A phenylalanine on a short helical stretch, next to the edge of a β-sheet, marks this site on 4-hydroxybenzoyl-CoA thioesterase from Planctomycetota. The binder is a 77-residue miniprotein. All structures and binding effects described here are computed, and would have to be confirmed by experiment.

Target sequence: MAFIARRRVEFAQTDMAGIVHFANFYRWMEEAEHDFFRAHGLKIMERQAHGPYIGWPRVSCSCHYEAPARHEDEIEIRVSVERVGFKSVSFLHEIYCGERRLAHGRMKIACCLCHHDGTLVSIEIPPEYRAAFESVALPKA

Starting binder: GRRYTHSEAVEYAEEEVRPYAEEGEYRYSWEAVREGDRLLLELELRFEAAGKTYVLDLEILFEGDRPYQRRRLTRVS

The binder's first helix lies against target H21, F22, A23, Y26 and R27, while its first strand pairs with the target strand running from V59 to Y65. Each variant is compared with its parent, the best design up to that point, and every substitution is in the binder.

R75E reverses a charge on the fourth strand, where the arginine has no lasting contact with the target. For this variant, predicted affinity rises, and R75E is carried forward. The glutamate also stays clear of the target. Binder E14 gains a hydrogen bond to the target A23 backbone, but the contacts offer no direct explanation.

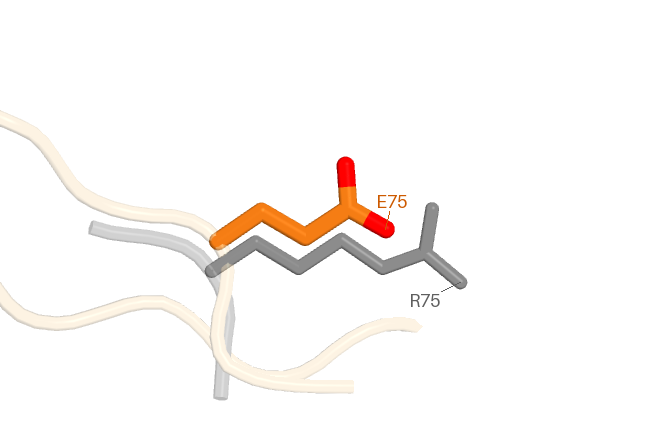
R75E, with no target residue near enough to draw; close-ups show the old side chain in gray, the new in orange and target residues in blue. The close-ups each come from a single predicted structure, whose polar contacts are dashed; some don't hold up in repeat predictions, and the text doesn't count them.

A32R replaces a first-strand alanine whose backbone pairs with target C61. It greatly weakens predicted binding. The binder can no longer be placed reliably, suggesting that a long, charged side chain is hard to accommodate where the strands meet.

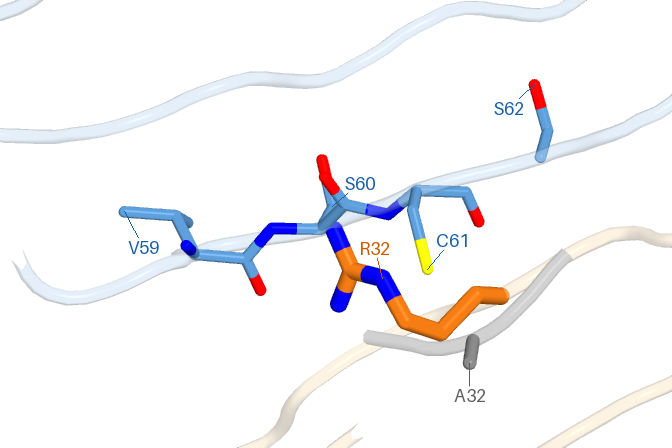
A32R overlaid on the parent's pose, beside target V59 to S62.

V10S alters a first-helix valine nestled against target F22, A23 and Y26. The computed verdict is strongly detrimental. No convincing complex forms, probably because a small hydroxyl side chain cannot replace valine's nonpolar packing.

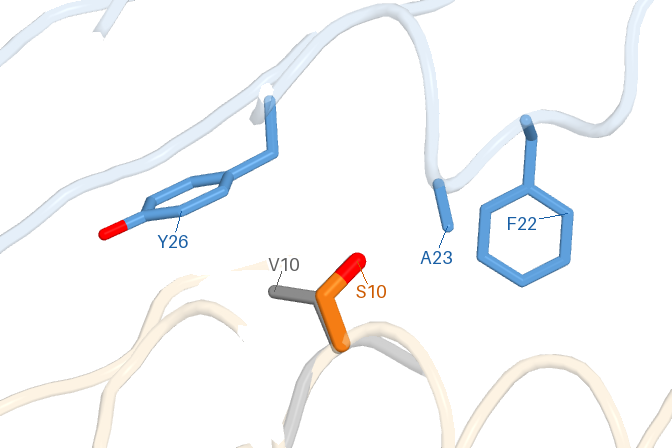
V10S with target F22, A23 and Y26.

L43M changes a second-strand leucine that touches target F22. Following this substitution, the binder is expected to bind about as tightly as the parent. Methionine still reaches F22 and appears an adequate hydrophobic substitute, although binder V10 and W30 lose touch with that ring.

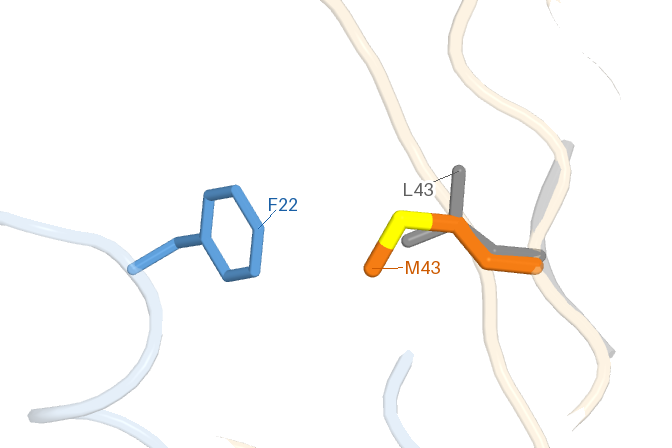
L43M beside target F22.

S29Q lengthens a first-strand residue lying against target H64. Predicted affinity stays about level. Glutamine keeps the contact and adds a hydrogen bond to H64, while binder E14 loses its bond to the target A23 backbone. The new bond may do little more than replace one to water.

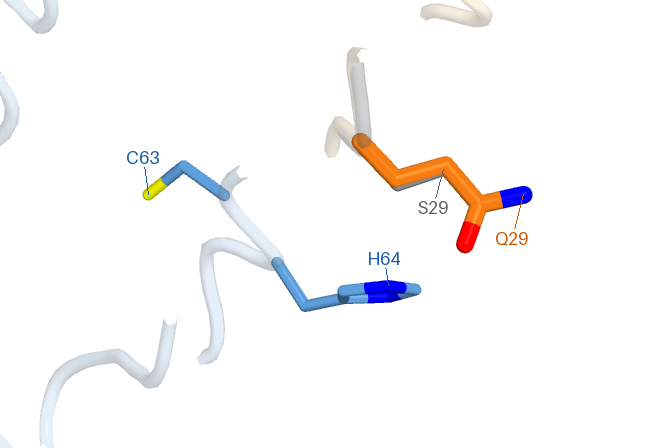
S29Q with target C63 and H64.

E11L replaces the first-helix glutamate that forms a salt bridge with target R27. It has little effect on modelled binding. Leucine rests on target A23 instead, so either the bridge is worth little or the new packing compensates.

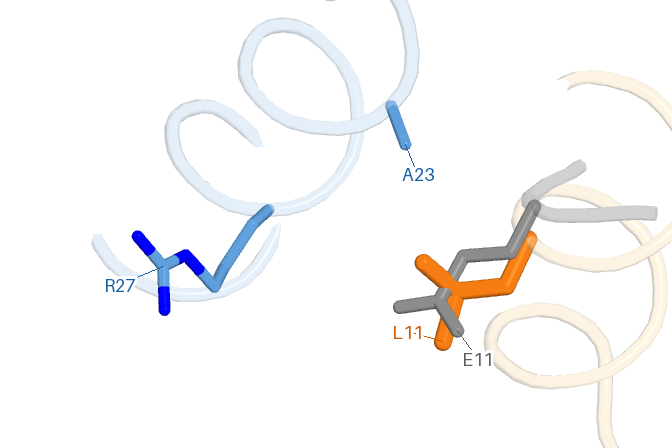
E11L with target A23 and R27.

Y28E/A32T/L43A changes a first-strand tyrosine that contacts target F22 and Y65, the alanine paired with C61, and the leucine touching F22. The combination is predicted to be highly detrimental, and yields no dependable binding mode. Stripping hydrophobic cover from F22 is a plausible cause, though the individual effects cannot be separated.

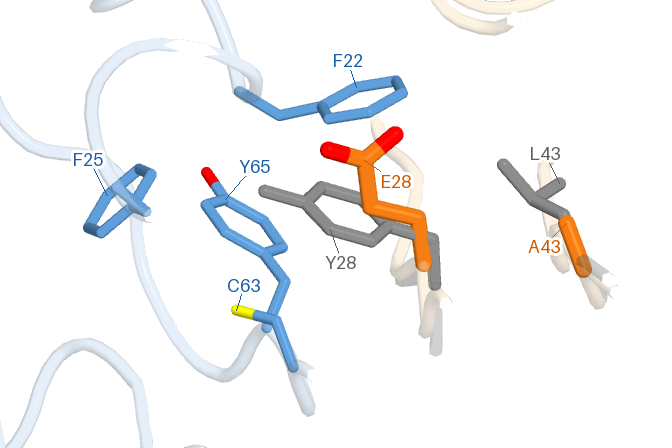
Y28E and L43A overlaid on the parent's pose, with target F22, F25, C63 and Y65.

H6R/E14M/W30V spans the first helix and strand. In the parent, H6 touches target Y26, R58 and C61; E14 hydrogen-bonds to target H21 and the backbone of F22 and A23; and W30 lies across target F22, Y26 and C61 to C63. Following these substitutions, the binder is expected to bind far less tightly. Its placement becomes uncertain, perhaps through loss of the broad tryptophan ring, although any of the changes could contribute.

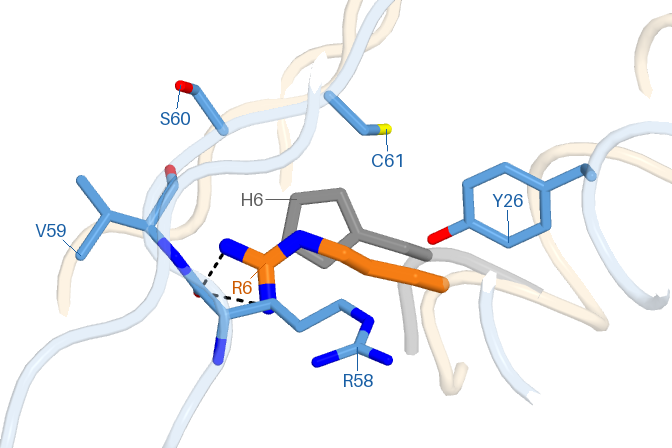
H6R with target Y26 and R58 to C61.

R34Q alters a first-strand residue whose backbone pairs with target V59. Computed affinity is essentially unchanged. The pairing persists, as suits an interaction that needs no particular side chain. Elsewhere, binder R27 gains a hydrogen bond to the target E66 backbone, and binder W30 loses contact with F22.

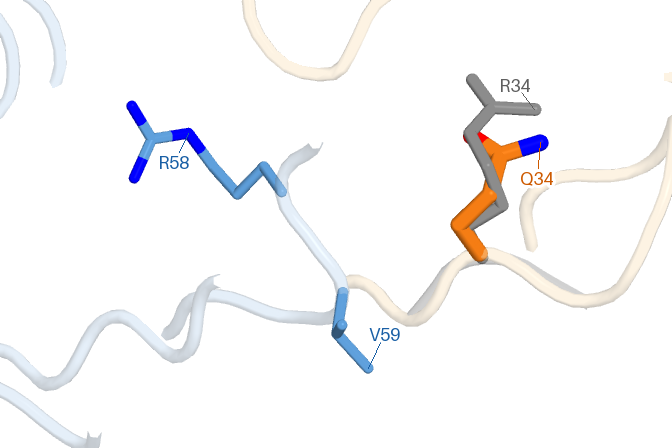
R34Q with target R58 and V59.

E14A shortens the glutamate that lies against target H21 and F22 and hydrogen-bonds to H21 and the neighboring backbone. It improves predicted binding and joins R75E in the parent. Alanine retains only the F22 contact, and binder S7 parts from target Y26. The glutamate's hydrogen bonds may not have repaid the cost of partly burying a charge; alanine also favors a helix.

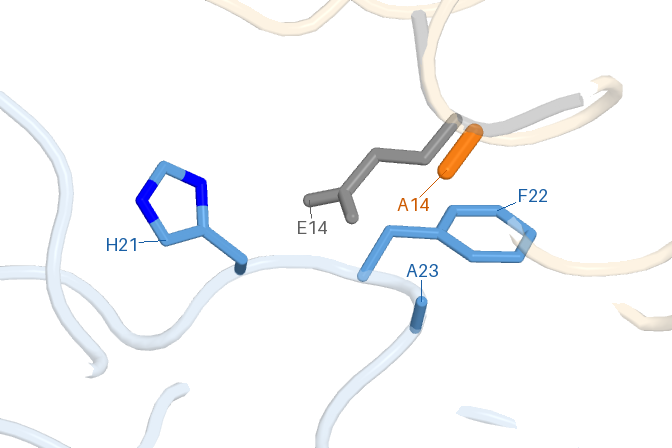
E14A with target H21, F22 and A23.

E11K reverses the charge of a glutamate that now touches target A23 as well as pairing with R27. The change is inconsequential in the prediction. Lysine makes no persistent target contact, which suggests that the salt bridge is dispensable.

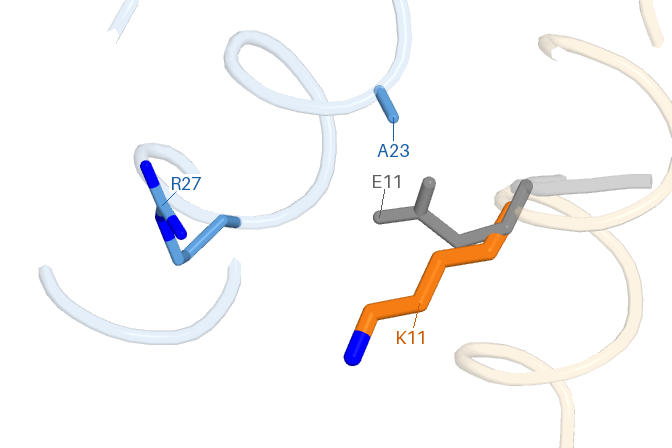
E11K with target A23 and R27.

E11D shortens the same partner of target R27 by one methylene. Afterward, the binder is expected to hold about as tightly as the parent. Aspartate keeps the bridge but loses A23, consistent with a tolerant position.

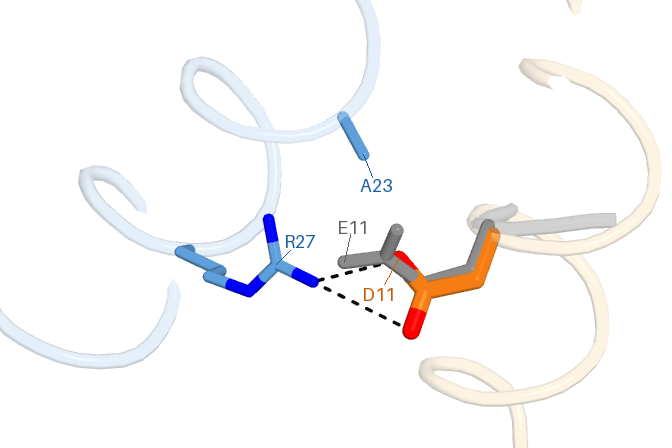
E11D with target A23 and R27.

S29T adds a methyl group to the serine beside target H64. Predicted affinity remains near the parent's. Threonine touches and hydrogen-bonds to H64, while binder R18 loses its hydrogen bond to target H21. As with glutamine, bonding to H64 brings no evident net benefit.

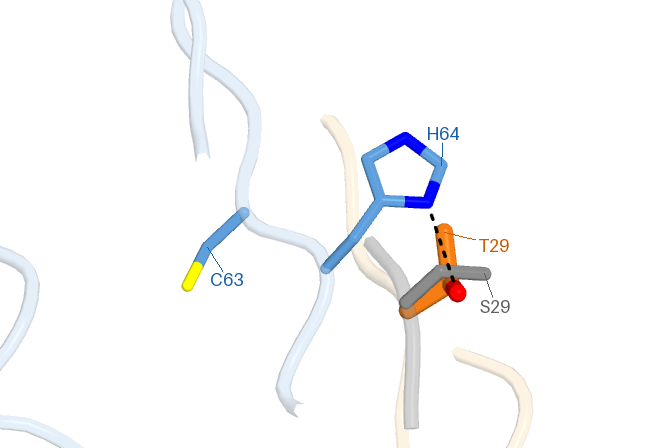
S29T with target C63 and H64.

E15R/Y28A/A32L changes a first-helix glutamate outside the interface, the tyrosine against target F22 and Y65, and the alanine opposite C61. It weakens modelled binding. Backbone pairing survives at both strand positions, L32 touches C61, and binder Y26 reaches F22. However, the contacts of the Y28 ring vanish, and binder H6 and V33 lose target C61 and S60, respectively. The missing ring, crowding at position 32, or both may be responsible.

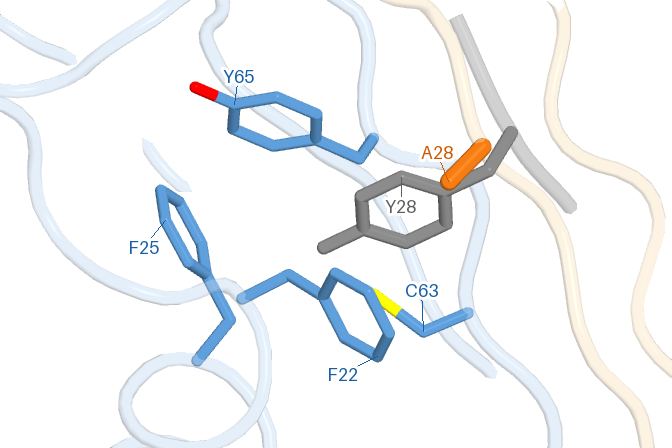
Y28A with target F22, F25, C63 and Y65.

W30F shrinks the aromatic side chain spanning target F22, Y26 and C61 to C63. The computed verdict is neutral. Phenylalanine gives up F22 and C61 but keeps the other contacts, including backbone pairing with C63, which binder Y28 now also touches. A smaller ring apparently suffices.

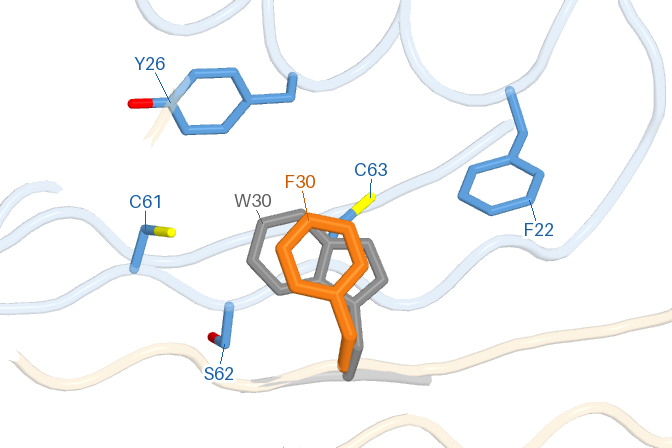
W30F with target F22, Y26 and C61 to C63.

V10Y puts an aromatic ring in place of the valine among target F22, A23 and Y26. With it, the binder is predicted to bind much less tightly. Tyrosine keeps A23 and Y26 but loses F22, and binder H6 and V33 separate from target C61 and S60. Its bulk probably wedges the surfaces apart; taken with V10S, this points to a need for a compact hydrophobic residue.

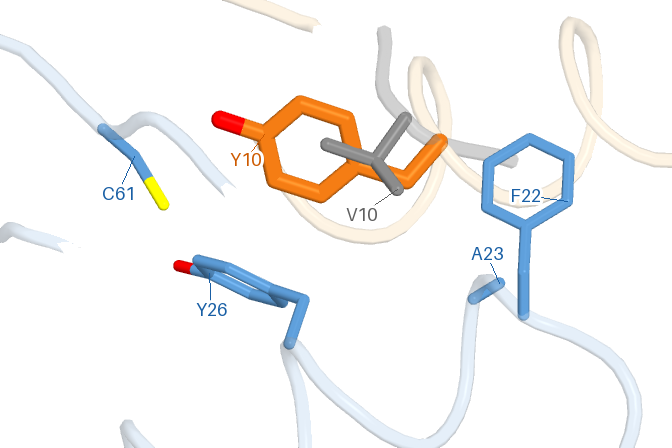
V10Y with target F22, A23, Y26 and C61.

H6F/A21L/L56V replaces the histidine against target Y26, R58 and C61, along with first-helix and third-strand residues that have no regular target contact. Predicted affinity rises, and all three substitutions pass into the parent. F6 keeps the histidine's contacts and adds target S60, L21 reaches F22, and V56 remains outside the interface. Binder R18 loses its hydrogen bond to H21. Broader nonpolar packing is a likely explanation, but no single substitution can be credited.

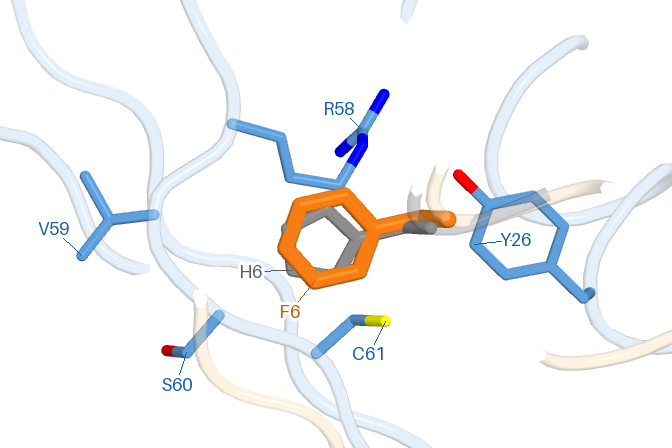
H6F with target Y26 and R58 to C61.

A14I enlarges the alanine resting on target F22. It weakens predicted binding. Isoleucine touches both F22 and A23, but binder V17 loses F22, suggesting that the branched side chain gains its contact at a neighbor's expense.

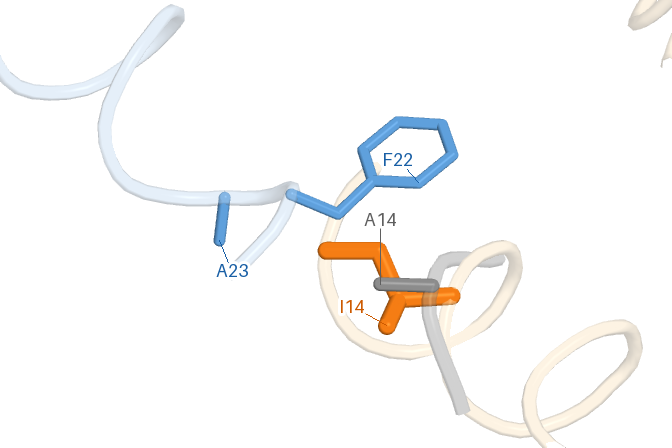
A14I with target F22 and A23.

E31N removes a charge from a first-strand residue lying against target S62. The modelled effect is negligible. Asparagine keeps that contact, which seems not to depend on charge, and binder S7 again touches target Y26.

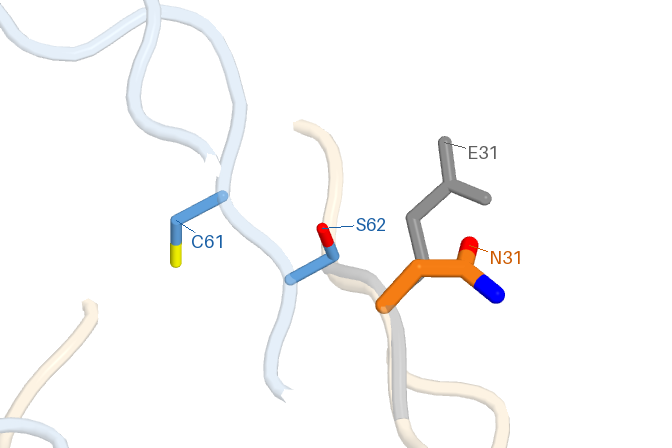
E31N with target C61 and S62.

The best design overall is H6F/E14A/A21L/L56V/R75E. It is predicted to bind far better than the starting binder, through a confidently modelled interface.

Final binder: GRRYTFSEAVEYAAEEVRPYLEEGEYRYSWEAVREGDRLLLELELRFEAAGKTYVVDLEILFEGDRPYQRRRLTEVS

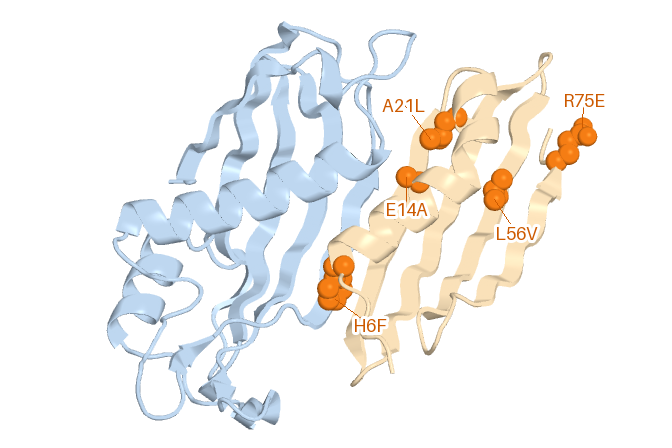
The final complex, with the target in pale blue, the binder in pale orange and side chains that differ from the start as orange spheres.

The predictions favor a binder that extends the target's sheet and surrounds target F22 with nonpolar side chains. Binder positions 28, 30, 32 and 34 pair through their backbones with target Y65, C63, C61 and V59, while binder V10, A14, V17, L21, Y28, W30 and L43 enclose F22. The clearest preferences are a compact hydrophobic residue at position 10 and a small one at 14. Either tryptophan or phenylalanine serves at 30, and alanine is the safest choice at 32. Phenylalanine at 6, leucine at 21 and tyrosine at 28 are supported only by combined substitutions, and position 43 accepts leucine or methionine.

The predictions disfavor serine or tyrosine at binder position 10, glutamate or isoleucine at 14, arginine at 32, and combinations that strip away the packing around F22. The substitutions tried at 11, 29, 31 and 34 matter little, so a close nonpolar fit appears more valuable here than additional side-chain hydrogen bonds or salt bridges.